Designing a minibinder against the F-ATPase delta subunit

The target is the F-ATPase delta subunit from Pteriomorphia: MANLIRRSARIPSLVGQCSRVSTLHHQQKRGYADAVNLTFTMASPNKVFFKDEVIKQVNVPTINGVFGILPQHVPTLAVLQPGVVSVVVNDSETKNIFASSGSLTVNPDGSVHILAEEACDVADLDVSEAREAMSKAQHARDAAVEAVDKAEFQIEVDAYEAILKSVETK

The starting binder is: GLTSEEQREGRDRELESRRGKLGSRRVDRLMEFDRAFFAMEDDPSEETVERVARVVEAQYNRKAAEKIRKAYPIKSQ

Structure prediction before any mutation:
């Protein structure tokens, strides 16, 4: 049974499909700072989850708090906290992507990028596998001698905890 | 606002400031992938797509690198 984060990065090779979206028209009636659309890209080394897709909102857990990104959000740079990125595509569709470490970039043109070390669609996760993986990571953390190893296992624990909170509350 | 280079430098600085919490290896991997990915998005070409693919192959495996090539198809021969 594989972990969903570092140890399971190779196992969540389950492939989701990324939507293709058009680039923004260069034609704007007025100022460029007021992008009408929120164009979103989210990728990890093993998968591109979104590519230039127009969405309504994305909620991003960062080390500085959860950022709700809407159109016209100010330019922002942040580091992800392990957790669930909630992508509100439209009024009836929300996709939840778990992401471990990574970066959030809100560009001046209104486009948003999330590049994560590991990510997977929460809908593809097995809750019992996530619980087992978290327990194993907790035991590995407690057994580890070197501080760098403990820190890496703690990142895994935090990630699985975030996954379980997301699934269990909904 | 910020240029692409200034944005890249800001992302690198933010990731670097968290080296102690994220771990040096994780920060290095994130910065390497981040740089290659944005370079590809800024200038989609055989060279930039293959740069991302090589990073992905080294960090994951060949199957993941092929997924990148499929998501960003090379237009030249």
């Amino acid at each position: 049974m594989a972990n969903l984060i570092r140890r399971s990065a190779r196992i969540p090779s389950l492939v989701g499909q990324c939507s293709r979206v058009s680039t923004l028209h260069h034609q704007q009636k007025r100022g460029y700072a007021d992008a009408v659309n929120l164009t979103f890209t989210m990728a990890s080394p093993n998968k591109v989850f979104f590519k230039d897709e127009v969405i309504k909102q994305v909620n991003v857990p960062t080390i500085n708090g959860v950022f709700g990104i809407l159109p016209q959000h100010v330019p922002t740079l942040a580091v992800l906290q392990p957790g669930v990125v909630s992508v509100v595509v439209n009024d009836s569709e929300t996709k939840n992507i778990f992401a471990s470490s990574g970066s959030l970039t809100v560009n001046p043109d209104g486009s948003v990028h999330i590049l994560a070390e590991e990510a997977c669609d929460v809908a593809d996760l097995d809750v019992s596998e996530a619980r087992e993986a978290m327990s194993k990571a907790q035991h590995a953390r407690d057994a580890a001698v070197e501080a760098v190893d403990k820190a890496e296992f703690q990142i895994e624990v935090d990630a699985y905890e975030a996954i379980l909170k997301s699934v269990e509350t909904k | 606002g910020l240029t692409s280079e200034e944005q890249r430098e800001g992302r690198d600085r933010e990731l670097e400031s968290r080296r102690g919490k994220l771990g040096s290896r994780r920060v290095d991997r994130l910065m390497e992938f981040d740089r290659a990915f944005f370079a590809m998005e800024d200038d989609p070409s055989e060279e930039t797509v293959e740069r991302v693919a090589r990073v992905v192959e080294a960090q994951y495996n060949r199957k993941a690198a092929e997924k990148i090539r499929k998501a960003y198809p090379i237009k030249s021969q």

Every structure and shift in binding described here is a computer prediction, not a measurement.

1. Problem: The starting binder is our first parent. Its loop residue Y60 rests against target P45 and N46 and hydrogen-bonds to the backbone of target E117. Would you expect Y60F to destabilise the complex? Solution: Yes, the complex is likely destabilised, and the parent stays. The mutant cannot be placed reliably on the target. Phenylalanine lacks the hydroxyl, so the missing hydrogen bond is a plausible cause.

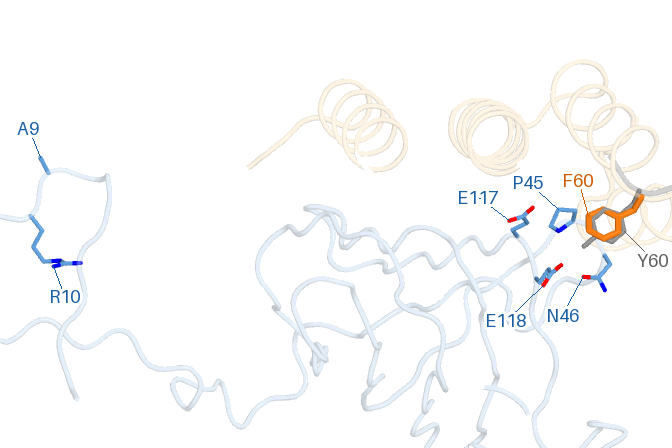
Y60F near target P45, N46 and E117, with the old side chain gray, the new one orange and target residues blue. These views use one predicted model apiece and draw its polar contacts as dashes; the text counts only contacts that most of the models share.

2. Problem: F33, in binder helix 2, lies against target S44, P45 and L115. Is binding lost with F33N? Solution: Yes, predicted binding declines sharply, so we keep F33. No trustworthy arrangement emerges, but a small polar amide is probably a poor substitute for a ring covering proline and leucine.

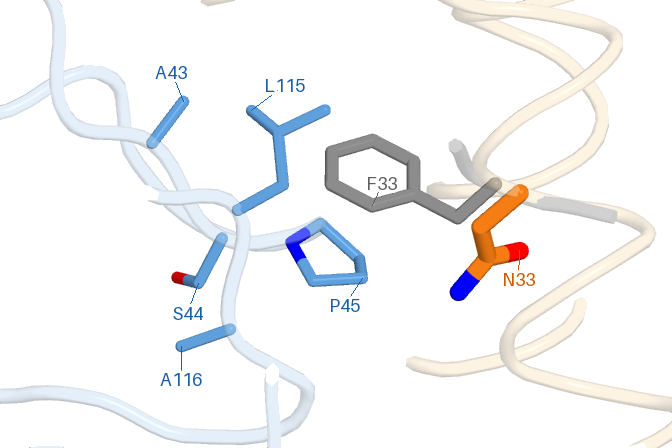
F33N overlaid on the parent's pose, beside target S44, P45 and L115.

3. Problem: R11 in binder helix 1 touches target L77 and T105, while F38 in helix 2 touches target H113 and L115. Does the R11H/F38M mutant bind less well than the parent? Solution: Yes, it is predicted to bind far less well and is set aside. Its contacts are uncertain. Histidine's shorter reach or the loss of the phenyl ring could be responsible, and we cannot separate them.

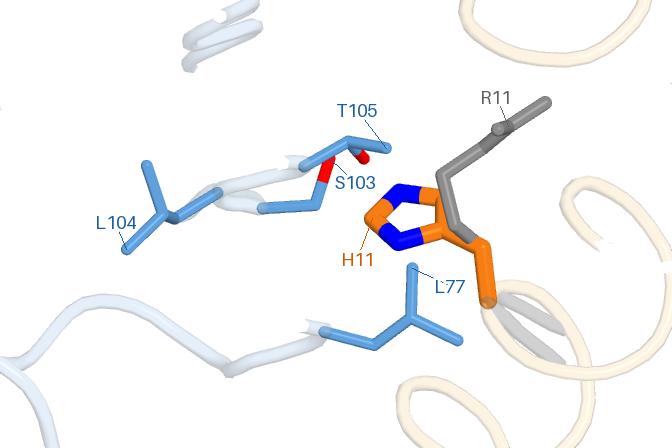
R11H superimposed on the parent's pose, near target L77 and T105.

4. Problem: In binder helix 2, R29 forms a salt bridge with target E117, and F33 covers target S44, P45 and L115. In what direction, if any, would R29G/F33Y move binding? Solution: Steeply downward, by prediction, so the parent stands. The mutant's position is unresolved. Glycine gives up the charge and may loosen the helix, while tyrosine may bury a hydroxyl unfavorably; either could contribute.

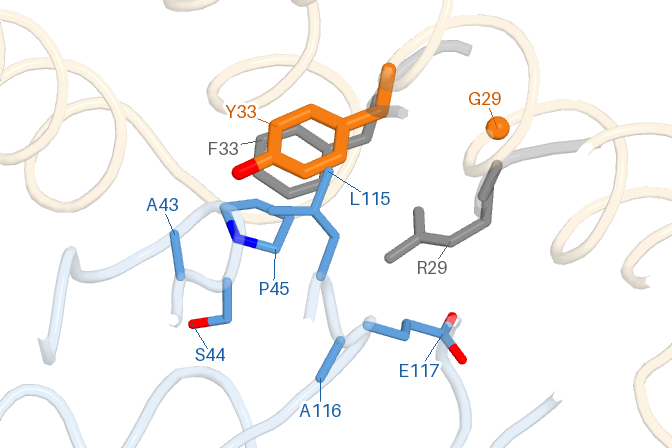
R29G/F33Y laid over the parent's pose, with target P45, L115 and E117.

5. Problem: A64, in binder helix 4, sits against target N46. Would you expect A64V to destabilise the complex? Solution: Yes, the complex is likely much less stable, and alanine stays. There is no dependable structure to inspect. Valine is bulkier and less suited to a helix, so it may disturb a close fit.

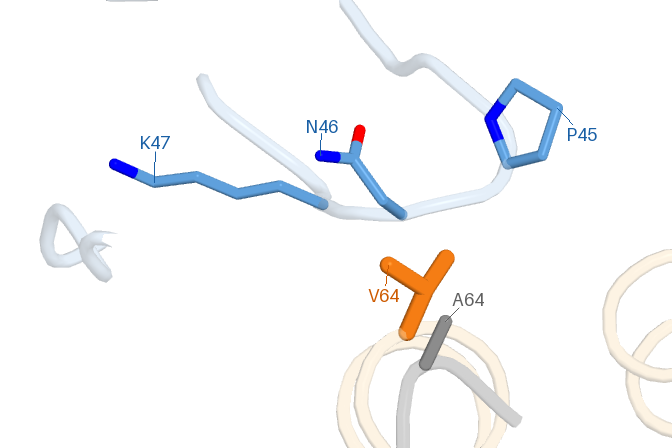
A64V overlaid on the parent's pose, beside target P45, N46 and K47.

6. Problem: I68, also in binder helix 4, only grazes target V48. Is binding lost with I68Y? Solution: No, a gain is predicted, and this mutant becomes the parent. Y68 lies against target P45 and V48 and hydrogen-bonds to the backbone of target S44. A broad ring with a polar tip apparently outweighs the losses elsewhere: binder Y60's bond to the target E117 backbone and binder A71's contact with target V48.

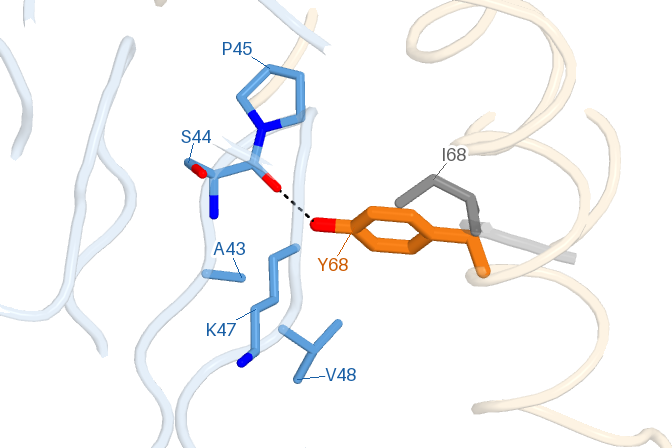
I68Y among target S44, P45 and V48.

7. Problem: E14, in binder helix 1, leans on target V79. Does the E14I mutant bind less well than the parent? Solution: No, it is predicted to bind better, and we carry it forward. I14 spans target L77, A78 and V79, a nonpolar stretch that probably suits hydrocarbon better than a carboxylate. Meanwhile, binder R26 trades packing for a hydrogen bond at target S101, and binder L30 leaves target G102.

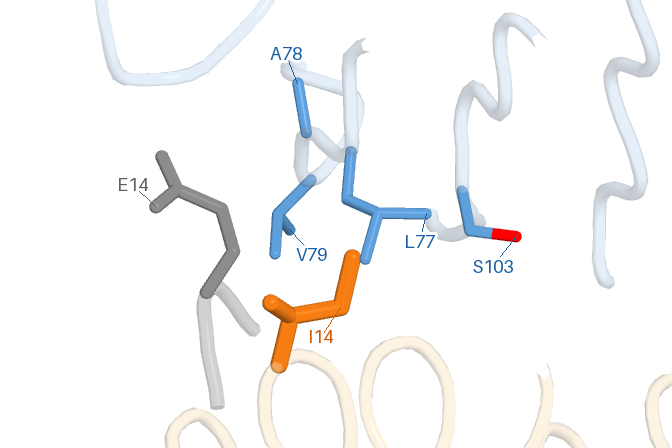
E14I alongside target L77, A78 and V79.

8. Problem: D34, in binder helix 2, hydrogen-bonds to target S103 and touches target L115. Which way, if any, would D34E move binding? Solution: Neither; predicted binding stays about where it is, and we retain D34. Glutamate makes the same contacts, suggesting that either acid fits. Binder L30 also picks up target G102 and A116, without evident benefit.

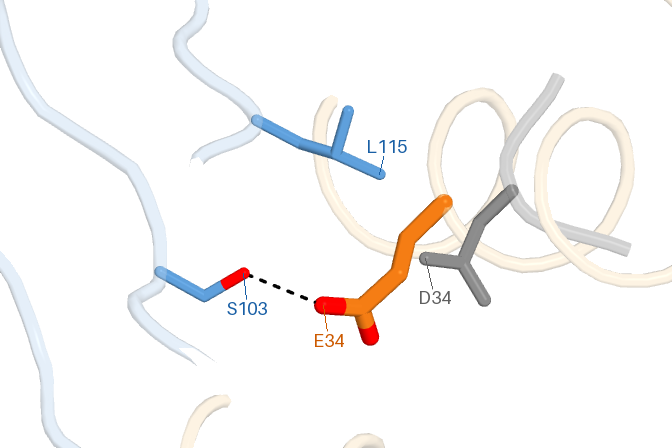
D34E next to target S103 and L115.

9. Problem: Q7, in binder helix 1, meets target P108 in the current parent. Would you expect Q7A to destabilise the complex? Solution: No, stability likely stays much the same, and the parent is kept. Alanine gives up that contact and just brushes target L77, so the glutamine probably contributes little.

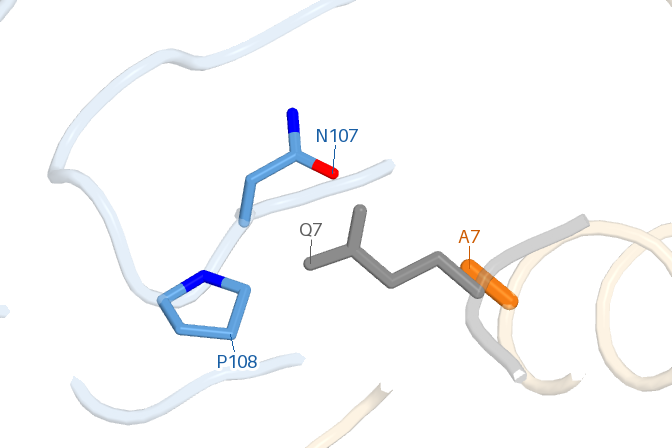
Q7A near target N107 and P108.

10. Problem: Binder loop residue Y60 now touches only target P45 and N46. Is binding lost with Y60F in this parent? Solution: No, it is predicted to be roughly preserved, though the change is not adopted. F60 keeps those contacts, while binder R26 loses its bond to target S101 and binder Y68 slips off target P45. Why the difference from the first mutant? The hydrogen bond to target E117 has already gone with I68Y, so the hydroxyl presumably matters less.

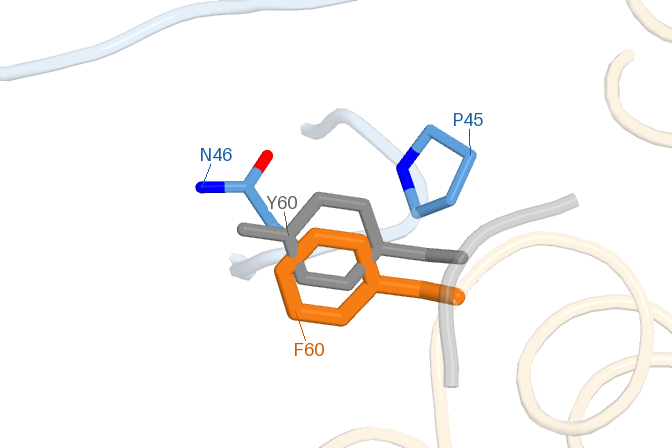
Y60F beside target P45 and N46.

11. Problem: L30, in binder helix 2, rests on target S101 and E117. Does the L30Q mutant bind less well than the parent? Solution: No, about as well in the model, and leucine remains. Q30 hydrogen-bonds to the backbone of target L115, which may offset the lost packing and the loss of binder R26's bond to target S101.

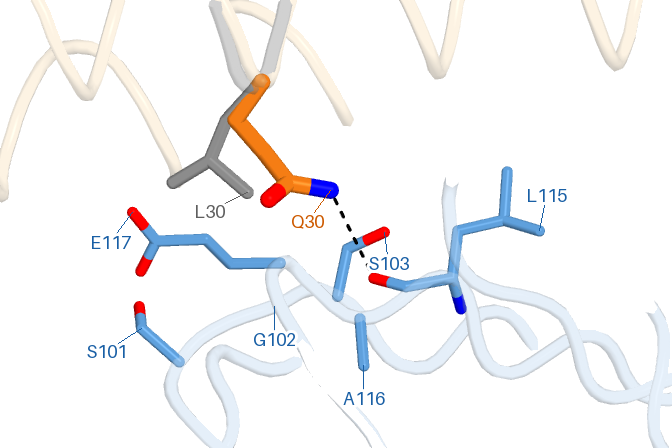
L30Q near target S101, L115 and E117, with the parent laid onto the mutant's pose.

12. Problem: K21 in binder helix 1 lies against target E152 and forms a salt bridge with it; binder loop residue Y60 touches target P45 and N46. In what direction, if any, would K21I/Y60Q move binding? Solution: Downward, the model predicts, so neither change is kept. I21 scarcely reaches target I155, Q60 retains the tyrosine's partners, and binder A64 parts from target N46. The missing salt bridge may matter, but so may the missing ring.

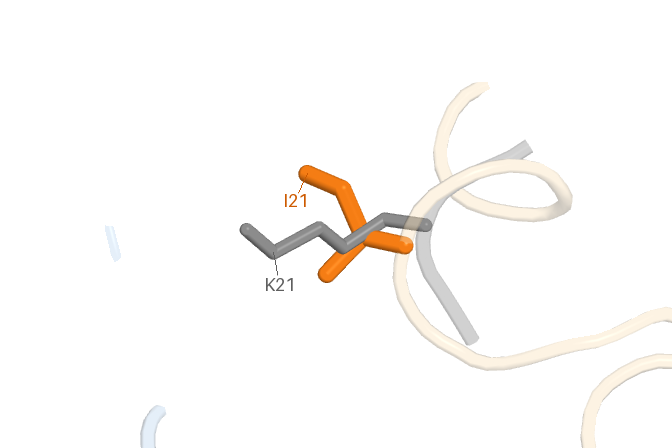
K21I with the parent laid onto the mutant's pose and no target residue near enough to draw.

13. Problem: A71, in binder helix 4, makes a backbone hydrogen bond to target K51. Would you expect A71R to destabilise the complex? Solution: Yes, it likely does, and we keep alanine. R71 reaches target V48, but the hydrogen bond disappears. A long, positive side chain near the target's lysine may shift this end of the helix.

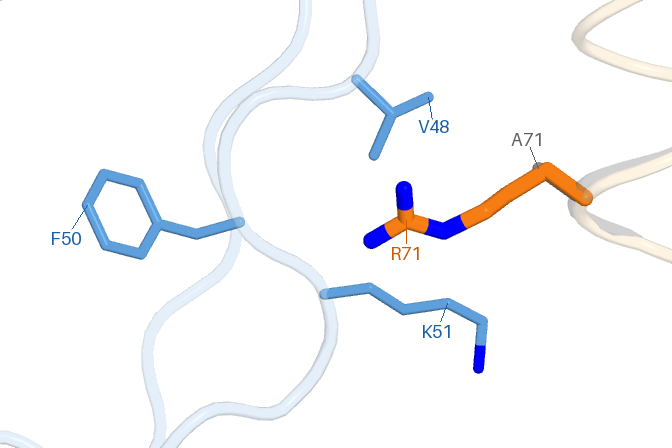
A71R near target V48, F50 and K51, with the parent superimposed on the mutant's pose.

14. Problem: A64 in binder helix 4 still abuts target N46. Is binding lost with A64K? Solution: Yes, computed binding falls a long way, and the change is dropped. K64 also touches target N46, and binder R26 loses its bond to target S101. These contacts hardly explain so large a fall, though together with A64V it suggests limited room here.

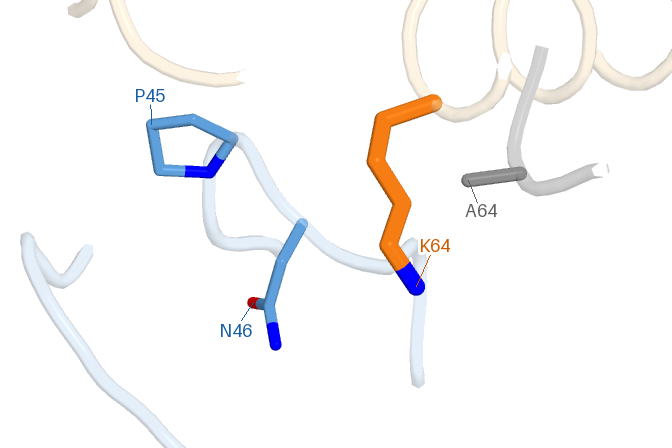
A64K beside target P45 and N46.

15. Problem: F33 in binder helix 2 now covers target A43, S44, P45 and L115, and A64 in helix 4 meets target N46. Does the F33L/A64I mutant bind less well than the parent? Solution: Yes, far less well by prediction, so the parent holds. No reliable placement is found. Both positions have already proved sensitive alone, and a smaller side chain at 33, a larger one at 64, or both may spoil the fit.

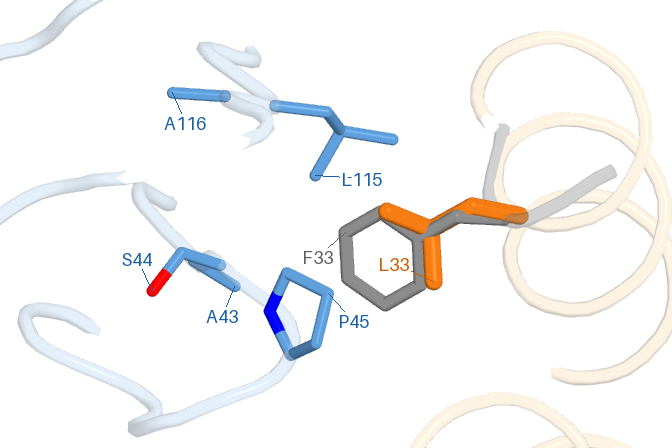
F33L overlaid on the parent's pose, among target A43, S44, P45 and L115.

16. Problem: G10, in binder helix 1, makes only glancing contact with target L77. Which way, if any, would G10V move binding? Solution: Downward is the prediction, and glycine stays. V10 does settle against target L77, but binder I14 loses target A78. The added bulk may displace a neighbor that is already well seated.

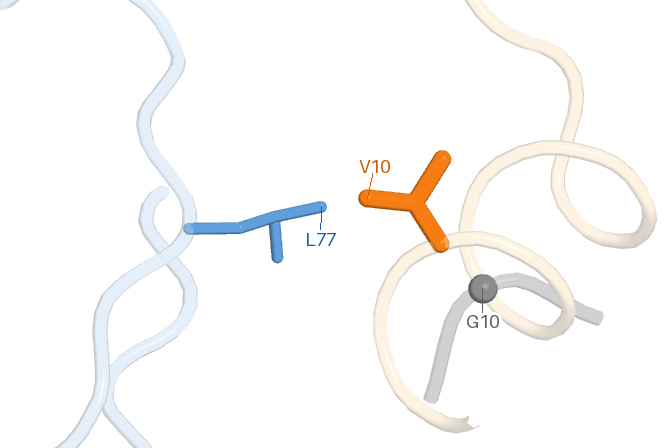
G10V next to target L77.

17. Problem: R18 in binder helix 1 touches target I63 and V79 and forms a salt bridge with target E152. E41 in binder helix 2 hydrogen-bonds to target H113 and sits near the like charge of target D52. Would you expect R18Q/E41K to destabilise the complex? Solution: No, the complex is likely stabilised, and both changes are kept. Q18 retains only target V79, while K41 lies against target H113 and forms a salt bridge with target D109. Exchanging repulsion for attraction is a plausible reason, although neither change is tested alone. Binder L30 also regains target G102.

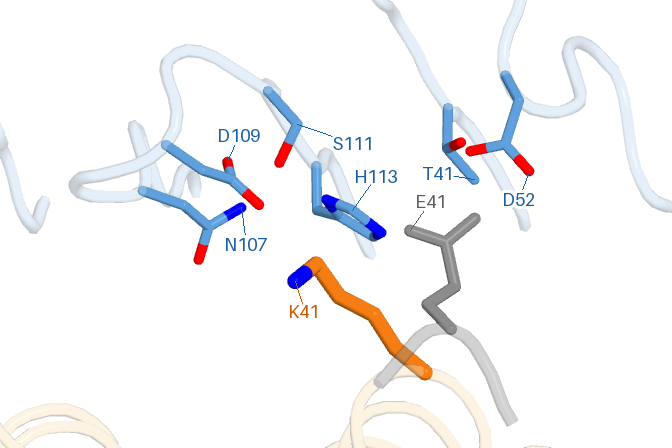
E41K among target D52, D109 and H113.

The best design overall carries E14I/R18Q/E41K/I68Y and is predicted to bind far better than the starting binder: GLTSEEQREGRDRILESQRGKLGSRRVDRLMEFDRAFFAMKDDPSEETVERVARVVEAQYNRKAAEKYRKAYPIKSQ

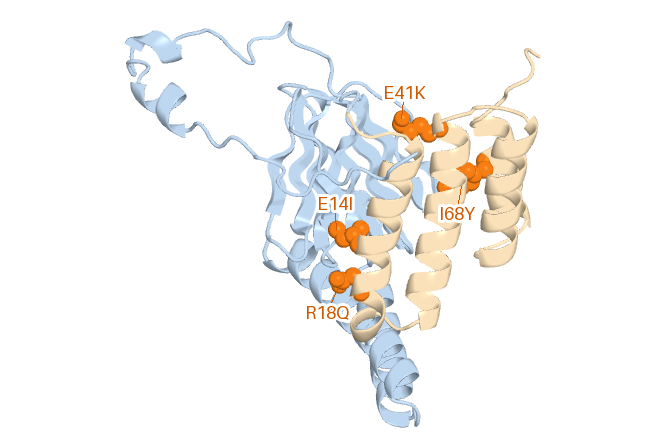
The final complex, with the target pale blue, the binder pale orange and the changed side chains as orange spheres.

What, then, does this target want? The predictions favor an aromatic face on binder helix 2, where F33, F37 and F38 gather around target L115. Every mutant that replaces F33 fares far worse, although only F33N isolates that position; F38 is changed only in a pair, and F37 is untested. On either side, the predictions favor a nonpolar side chain at binder position 14, against target L77 to V79, and a tyrosine at 68 that covers target P45 and V48 while bonding to the target S44 backbone.

Around this core, the predictions favor positive charges facing the target's acids. In the final model, binder R25 pairs with target E152, binder R26 with target E117 and E156, binder R29 with target E117, and binder K41 with target D109. This advice rests on contacts and paired changes, with K41 arriving alongside Q18.

Binder positions 7, 30 and 34 tolerate the substitutions tried, and Y60 can spare its hydroxyl once it no longer bonds to the target. The predictions argue against enlarging binder A64 above all, and also against valine at 10, arginine at 71 and the K21I/Y60Q pair. Added bulk appears to pay only where the new contacts are worth more than the ones they disturb.